Student: The target is a nitroreductase family deazaflavin-dependent oxidoreductase from Actinomycetes: MRGRARARFLWLIGRTLNRVTIPLARAGRGPWALVRHKGRRTGRTYETPLLAAPVQDGFVVELTYGPDVDWYRNITAAGGCVLVHRGVAHSVDRIDPCPTEAGLAAFGGARATVLRLLRRREFRFLHAV

The starting binder is an antibody Fv: VH: DVQLQESGPSLVKPSQTLSLTCSVTGDSITRKSWSWIRKFPGNRLEYMGYVTYDGKAYYNPSLKSRISITRDTSKNQYYLDLNSVTTEDTATYYCANSRGRYWGQGTLVTVSA VL: DIVLTQSPATLSVTPGNSVSLSCRASQSVDDSLHWYQQKSHESPRLLIKYTSELVSGIPSRFSGSGSGTDFTLSINSVETEDFGMYFCQQKGPFTSTFGGGTKLEIK

Predicted complex (target, then binder):
Amino acid sequence: MRGRARARFLWLIGRTLNRVTIPLARAGRGPWALVRHKGRRTGRTYETPLLAAPVQDGFVVELTYGPDVDWYRNITAAGGCVLVHRGVAHSVDRIDPCPTEAGLAAFGGARATVLRLLRRREFRFLHAV
Amino acid sequence: DVQLQESGPSLVKPSQTLSLTCSVTGDSITRKSWSWIRKFPGNRLEYMGYVTYDGKAYYNPSLKSRISITRDTSKNQYYLDLNSVTTEDTATYYCANSRGRYWGQGTLVTVSA
Amino acid sequence: DIVLTQSPATLSVTPGNSVSLSCRASQSVDDSLHWYQQKSHESPRLLIKYTSELVSGIPSRFSGSGSGTDFTLSINSVETEDFGMYFCQQKGPFTSTFGGGTKLEIK
């Protein structure tokens, strides 16, 4: 009961935030990256905003809604994606698990503190070519 | 073709700062991540750190208080500074892209009085 | 920190024979284990990435296997140009470590 209402609330917040976060991310402003992915069934290209932090061979990303969302399943099925970070497009050719503490460390500072307070636990390494 | 070339002094006195330049041709340093690695006498390799495509640096914890990796995007160069060197910092220093496909030729730096 | 232990330290082989080089990690590195060759007076050359992926331009006599903590580089029918040092490397998001190396030399 509580989980379904929480999920609907988070979905509404996500939709509203995307009206601001996607244009900012395209302009290379703010903390948001865009994952550009192709639908498994539609073949259409979609862009989804997410938090990303650059690391050695790519990016750590945070899965706000967990791994069972369409965009993540799309990039897993394709074995890659394009990640736009600070307005620069990166070709991603590999996706790996990321331990929670490594993920929080990649964001660091205030971002890590906020993610920890929101009890975010799902991170992935997106390896950029 | 991507090419990397290290340059800098071959002799540094103890307590000084070791400063090296890596010049990159064939790709922009603003699109990839770039690393420094060193090889000690006795053939031991040590990963020193890297700088991201957007200029953020990460360092081997064993060097964290002494190391700085920076870049100059207008010259397409990135740099290594290693402070307070001792004779134990004598090594061949390599620059490389972070994926390890492209390496410079290496430069031997000797630390001695 | 993750320690990579390579064995043997030195491996003598007659050209034409096959060899295997071992790399053991102090904790699981999943498949993030890479192999380099370094000949005298040369820079390291990447041979294998992610345990078993042969890098473009590397001869097919090189192969990699393993998982977690135990990894092997195999050279099928060693050629004279294969003598030199071999290093394993693990890579994390922030740093990396190398093994101590195995010297492959002519018997």
């Amino acid at each position: 009961m509580r989980g379904r209402a929480r999920a609907r609330f988070l979905w509404l917040i996500g939709r509203t935030l995307n009206r601001v976060t996607i244009p900012l991310a395209r302009a290379g402003r703010g903390p948001w990256a865009l994952v550009r992915h192709k639908g498994r069934r539609t073949g259409r290209t979609y862009e989804t905003p997410l938090l990303a932090a650059p690391v050695q061979d790519g990016f750590v990303v945070e899965l706000t809604y967990g791994p069972d969302v369409d965009w993540y399943r799309n990039i897993t099925a394709a074995g890659g994606c394009v990640l736009v970070h600070r307005g620069v497009a990166h070709s991603v050719d590999r996706i790996d698990p990321c331990p929670t503490e490594a993920g929080l460390a990649a964001f660091g500072g205030a971002r890590a503190t906020v993610l920890r307070l929101l009890r975010r636990r799902e991170f992935r390494f997106l390896h950029a070519v | 073709d991507v090419q990397l070339q290290e340059s800098g002094p071959s002799l540094v006195k103890p307590s000084q700062t070791l400063s090296l330049t890596c010049s990159v041709t064939g790709d922009s340093i603003t699109r990839k991540s770039w690393s420094w690695i060193r090889k000690f006498p006795g053939n031991r390799l040590e990963y020193m750190g890297y700088v991201t495509y957007d200029g953020k640096a990460y360092y081997n914890p064993s060097l964290k208080s002494r190391i700085s990796i920076t870049r100059d995007t207008s010259k397409n160069q990135y740099y290594l500074d290693l402070n307070s060197v001792t004779t134990e910092d004598t090594a061949t220093y390599y620059c490389a892209n972070s994926r390890g496909r492209y390496w410079g030729q290496g430069t031997l730096v000797t630390v001695s009085a | 920190d993750i320690v990579l232990t390579q064995s043997p330290a030195t491996l003598s082989v007659t050209p034409g024979n096959s060899v295997s080089l071992s790399c053991r990690a102090s904790q699981s590195v999943d498949d993030s284990l890479h192999w380099y060759q370094q000949k005298s007076h040369e820079s390291p050359r990447l041979l294998i990435k992610y345990t078993s992926e042969l890098v473009s331009g590397i001869p097919s006599r090189f192969s990699g296997s393993g998982s977690g903590t135990d990894f092997t580089l195999s050279i099928n029918s060693v050629e004279t140009e294969d003598f030199g040092m071999y290093f394993c490397q693990q890579k994390g998001p922030f740093t990396s470590t190398f093994g101590g190396g195995t010297k492959l030399e002519i018997k």

Tutor: Every structure here is computed, and every verdict on binding is a prediction drawn from those structures, not a measurement.

Student: I'll number each chain sequentially, using H: and L: for the binder and no prefix for the target. Does H:Y53G/H:S98R favour binding or disfavour it?

Tutor: It strongly disfavours it, by prediction. H:Tyr53 in CDR-H2 lies against Pro54, Phe59, His85, Val88 and His90, and H:Ser98 in CDR-H3 hydrogen-bonds to Gln56 and Asp57. The variant cannot be placed reliably, so its contacts are unknown. Glycine may leave a cavity, and arginine may crowd the loop.

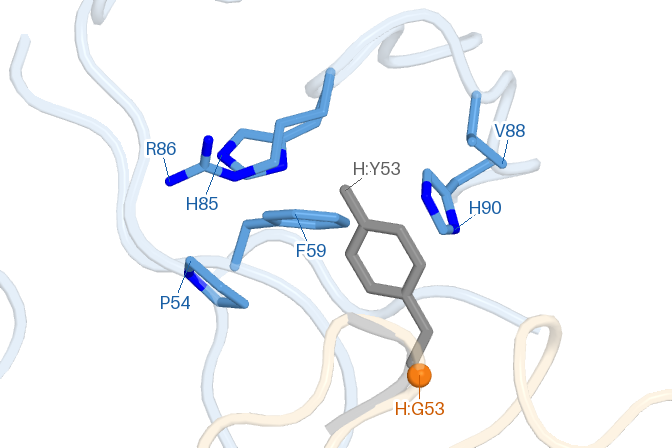
H:Y53G overlaid on the starting pose near Phe59, His85 and His90, with the old side chain gray, the new residue orange and target residues blue. These views use one predicted model apiece and draw its polar contacts as dashes; the text counts only contacts that most of the models share.

Student: Say we engineer H:S33I/L:P93E into the starting design. Gain, loss, or no real change?

Tutor: A large predicted loss. In CDR-H1, H:Ile33 touches Gln56 and Asp57 but cannot make serine's hydrogen bond to the Gln56 backbone. In CDR-L3, L:Glu93 trades proline's contact with Phe125 for Ala102 and Ala106. Although it hydrogen-bonds to the Ala106 backbone, a charge probably suits this nonpolar patch poorly.

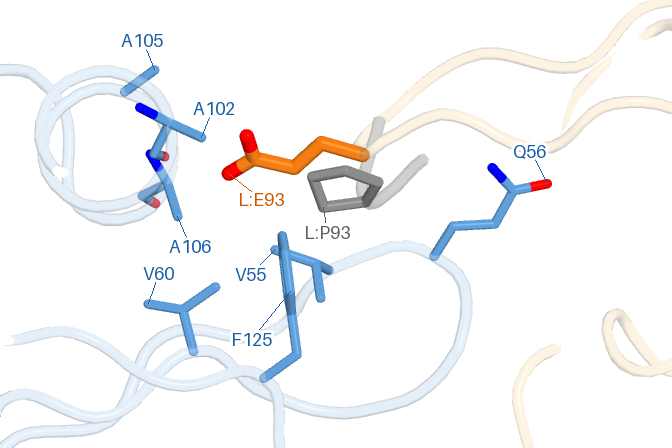
L:P93E beside Val55, Ala102, Ala106 and Phe125.

Student: I need a binder at least as good as the incumbent, our best so far. Does H:Y50H/L:K91Y clear that bar?

Tutor: No, it is predicted to fall short. H:His50 in CDR-H2 still hydrogen-bonds to Gln56 but loses tyrosine's contact with Val55. L:Tyr91 in CDR-L3 replaces lysine's salt bridge to Asp57 with a neutral hydrogen bond. The bridge from H:Arg99 to Asp93 also goes, so weaker charge pairing may contribute.

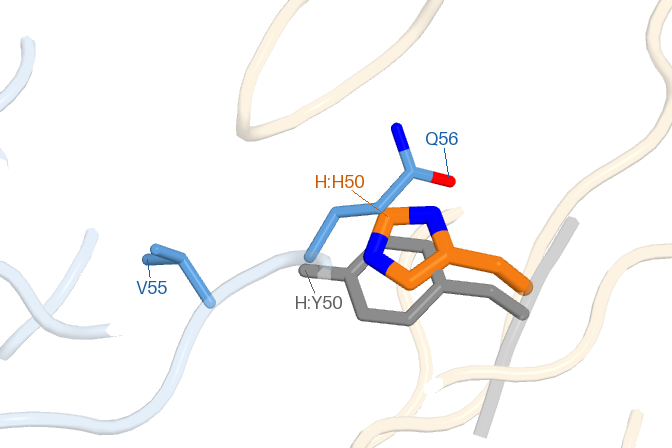
H:Y50H beside Val55 and Gln56.

Student: How does H:Y53H/L:P93L stack up against the incumbent?

Tutor: Ahead in predicted binding, so it takes over. H:His53 gives up Pro54 and Val88 but keeps Phe59 and hydrogen-bonds to both His85 and His90. L:Leu93 retains proline's contacts with Val55 and Phe125 and its backbone bond to Gln56, while also reaching Val60 and Ala102. Leucine plausibly fills that hydrophobic patch better, though either mutation could supply the gain.

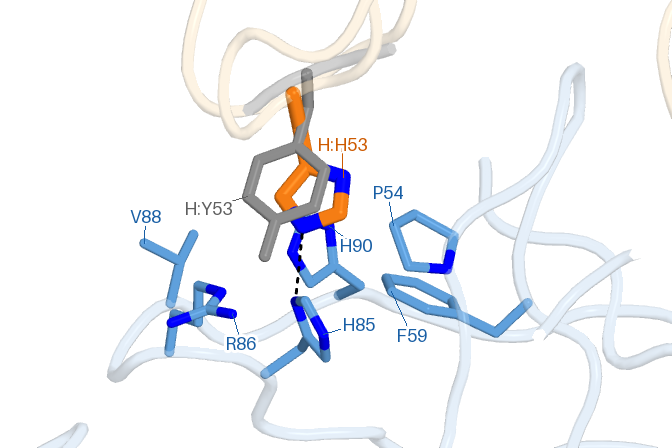
H:Y53H among Phe59, His85 and His90.

Student: Would H:K32R/L:L93N be preferred over this new incumbent?

Tutor: No, the incumbent is expected to bind far better. At H:32 in CDR-H1, lysine and arginine both just graze Val129. L:Asn93 loses Val60 and Ala102, and neighbouring L:Gly92 loses its backbone bond to Gln56. A polar amide in leucine's greasy seat is the likelier cause.

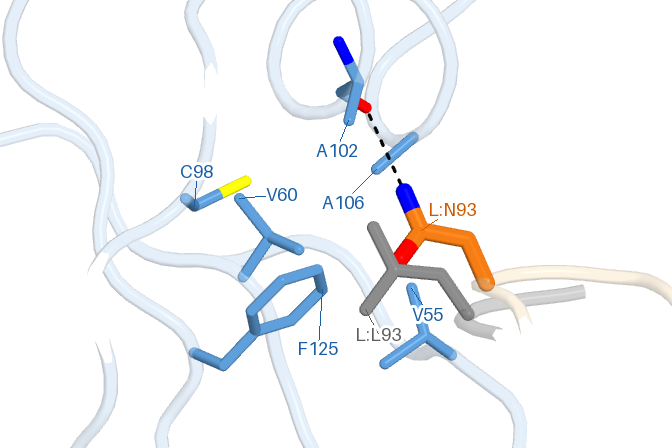
L:L93N near Val55, Val60, Ala102 and Phe125.

Student: Does H:Y58E/L:K91F help binding or hinder it?

Tutor: It hinders it, in the model. H:Tyr58 in CDR-H2 only brushes Pro54 and Ala106, and glutamate makes no lasting contact. L:Phe91 rests against Gln56 and Asp57 but cannot pair with the charge. H:Arg99 picks up a salt bridge to Asp57, apparently without making up for the changes.

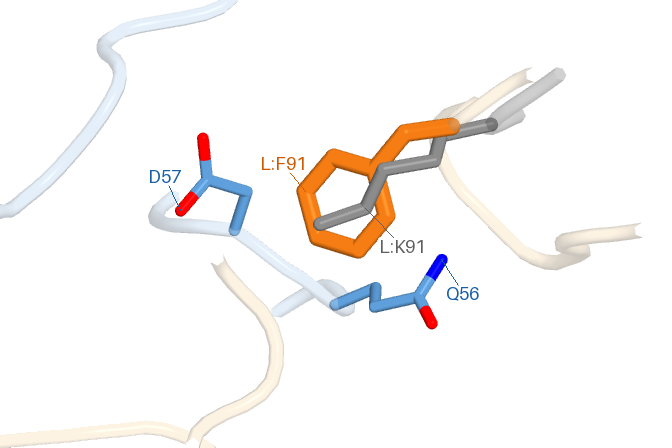
L:K91F next to Gln56 and Asp57.

Student: Suppose we introduce H:H53F/H:Y58S. Gain, loss, or no real change?

Tutor: A predicted gain, and both mutations carry forward. H:Phe53 gives up histidine's hydrogen bonds, stays against Phe59 and His90, and reaches Asp57, Gly58 and Ala128. H:Ser58 loses tyrosine's faint contacts and forms no steady ones. Broader ring packing could help, but the contacts don't show which mutation matters.

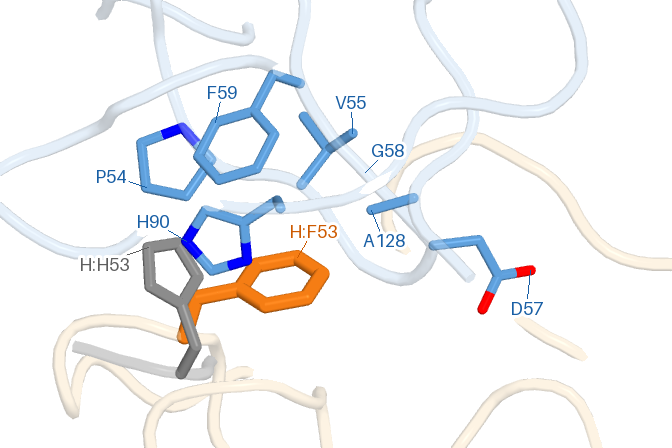
H:H53F among Asp57, Gly58, Phe59, His90 and Ala128.

Student: Is H:F53H/H:R101E at least as good as the incumbent?

Tutor: Yes, it roughly matches it in the prediction, but the incumbent stays. H:His53 exchanges Asp57, Gly58 and Ala128 for Pro54 and a hydrogen bond to His85. Neither arginine nor glutamate at H:101 in CDR-H3 engages the target steadily. The two rings seem comparable, hinting that H:Ser58 mattered last round.

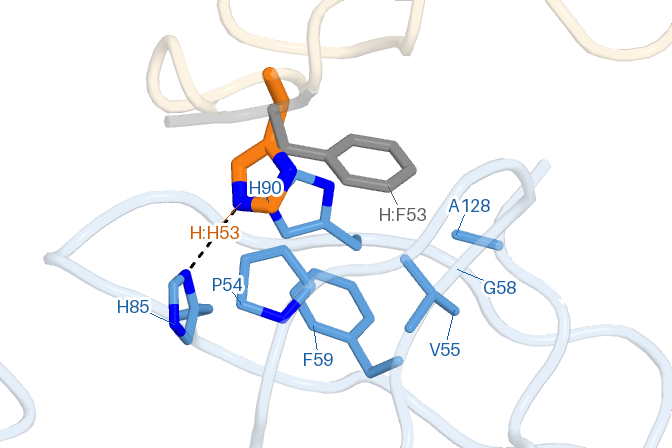
H:F53H near Pro54, Phe59, His85 and His90.

Student: How does H:S33H/H:F53H compare with the incumbent?

Tutor: It comes out ahead in modelled binding and becomes the incumbent. H:Ser33 hydrogen-bonds to the Gln56 backbone, whereas H:His33 bonds to the backbone at Val55 and Gly58 and leans on Phe59. H:His53 regains the His85 bond that phenylalanine lacks and touches Val88. Since H:F53H brought no evident gain last round, H:His33 is the likelier contributor, offering both a ring and polar atoms, though it is never tested alone.

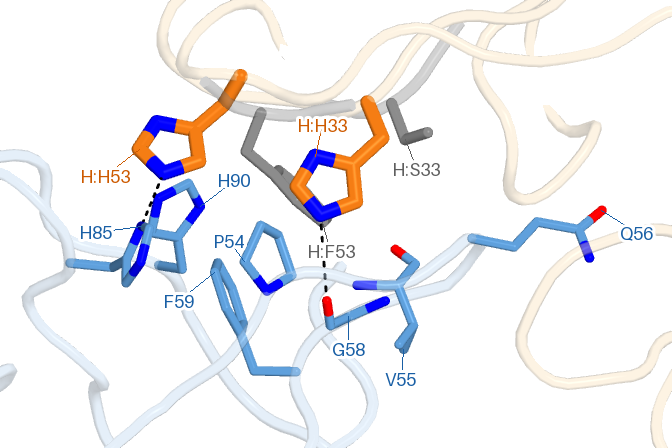
H:S33H/H:F53H with Val55, Gly58, Phe59, His85 and His90.

Student: Would you pick L:Y50N/L:F94V over the incumbent for engaging the target?

Tutor: No, neither is predicted to bind better, so the incumbent stands. L:Asn50 in CDR-L2 keeps Arg94 but loses tyrosine's hydrogen bond and packing with His127. L:Val94 in CDR-L3 skims Val55 and Gln56, giving up phenylalanine's contact with helical Ala105 and Ala106. Those contacts may be dispensable, or a new salt bridge from L:Lys49 to Asp93 may compensate.

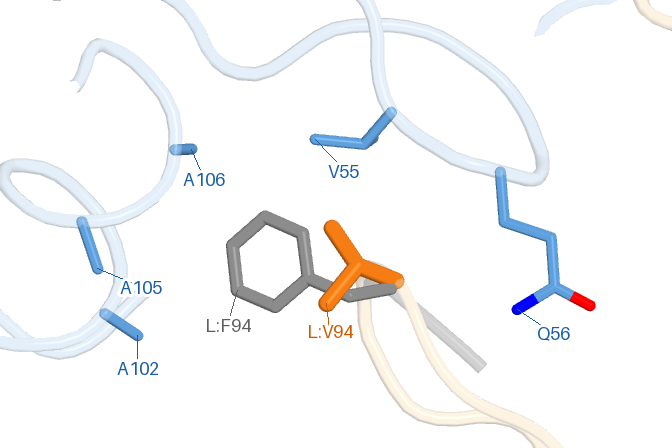
L:F94V near Val55, Gln56, Ala105 and Ala106.

Student: Does H:R31T/L:D31N favour binding or disfavour it?

Tutor: Neither, the predictions suggest, and the incumbent remains. H:Arg31 in CDR-H1 only grazes the strand from Val88 to His90, while threonine bonds to His90 through its backbone. L:Asn31 in CDR-L1 turns aspartate's salt bridge with Arg94 into a hydrogen bond. That charge pair appears replaceable.

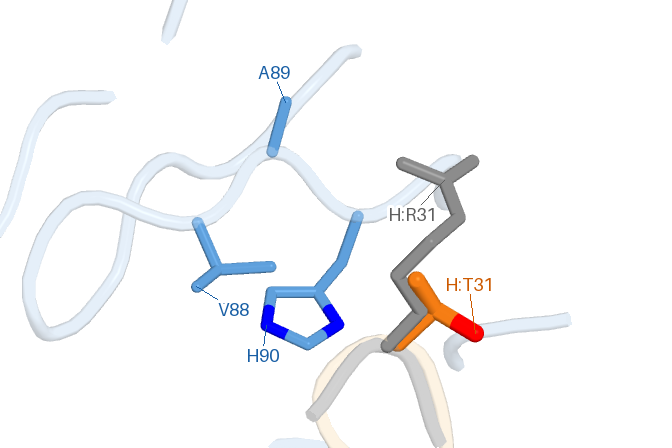
H:R31T alongside Val88, Ala89 and His90.

Student: Say we build in H:R31Q/L:F94Y. Is that a gain, a loss, or no real change?

Tutor: No real change is expected, so neither is kept. H:Gln31 makes the same backbone bond to His90 as threonine, which needs no particular side chain. L:Tyr94 keeps Val55 and Ala106, loses Ala105 and adds a hydrogen bond to the Ala106 backbone. Both positions seem tolerant.

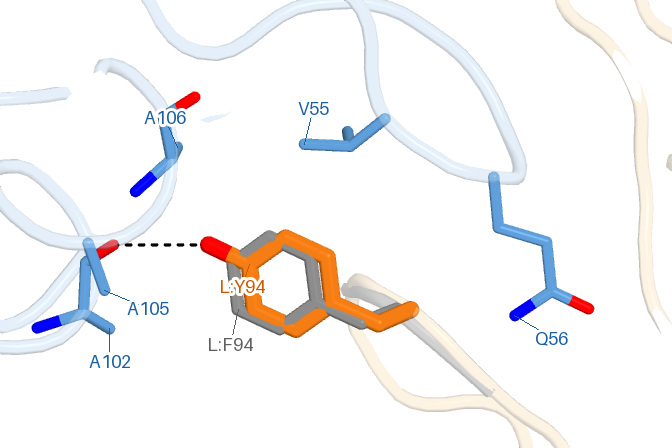
L:F94Y beside Val55, Ala105 and Ala106.

Student: Does L:L93Y/L:T95K clear the bar set by the incumbent?

Tutor: No, its computed binding falls short. L:Tyr93 keeps Ala102 and Phe125 and reaches Pro99, but loses Val55, Val60 and the backbone bond to Gln56. L:Lys95, also in CDR-L3, loses threonine's backbone bond to Gln56, and the bonds from L:Gly92 and framework H:Tyr47 to that residue vanish too. The bulkier side chains may be prising the binder off Gln56.

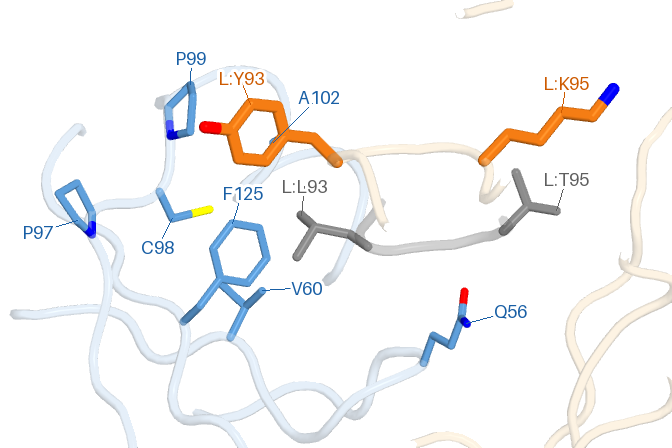
L:L93Y/L:T95K near Gln56, Val60, Pro99, Ala102 and Phe125.

Student: Where does H:Y50F/L:S96T stand against the incumbent?

Tutor: Roughly level in the prediction, so nothing changes. H:Phe50 loses tyrosine's hydrogen bond to the Gln56 backbone but still covers Val55 and Gln56. L:Thr96 in CDR-L3 preserves serine's hydrogen bond to Gln56. The six-membered ring at H:50 probably matters more than its hydroxyl.

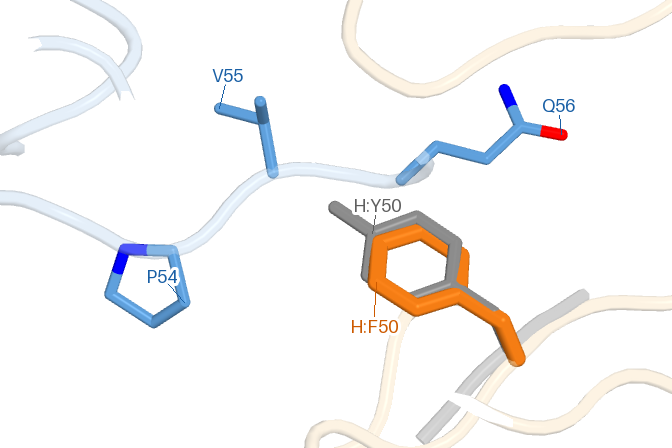
H:Y50F beside Pro54, Val55 and Gln56.

Student: Which design is best overall?

Tutor: The one from round nine, which carries H:S33H/H:Y53H/H:Y58S/L:P93L. It is predicted to bind far better than the start, with a confidently modelled interface: VH: DVQLQESGPSLVKPSQTLSLTCSVTGDSITRKHWSWIRKFPGNRLEYMGYVTHDGKASYNPSLKSRISITRDTSKNQYYLDLNSVTTEDTATYYCANSRGRYWGQGTLVTVSA VL: DIVLTQSPATLSVTPGNSVSLSCRASQSVDDSLHWYQQKSHESPRLLIKYTSELVSGIPSRFSGSGSGTDFTLSINSVETEDFGMYFCQQKGLFTSTFGGGTKLEIK

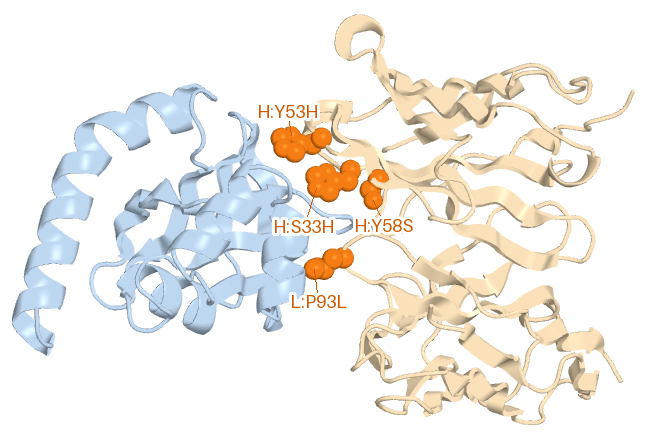
The final complex, with the target pale blue, the binder pale orange and side chains that differ from the start as orange spheres.

Student: So what does this target want from a binder?

Tutor: The predictions favour a close grip on the loop from Val55 to Gly58. Gln56 is central, hydrogen-bonded by H:Tyr47, H:Ser98, L:Ser96 and the CDR-L3 backbone. Around it they favour histidine at H:33 for the loop's backbone, tyrosine or phenylalanine at H:50, and histidine or phenylalanine at H:53 against Phe59 and His90. Leucine suits L:93, among Val55, Val60, Ala102 and Phe125, and lysine suits L:91, opposite Asp57. H:58 can be a small serine, while H:31, L:31, L:50 and L:94 appear flexible.

Because the mutations come in pairs, individual blame is an inference. Still, the predictions argue against polar, charged or oversized side chains at L:93, aromatics at L:91, glycine at H:53, isoleucine at H:33, and long side chains at H:98 or L:95 that could disturb the hold on Gln56.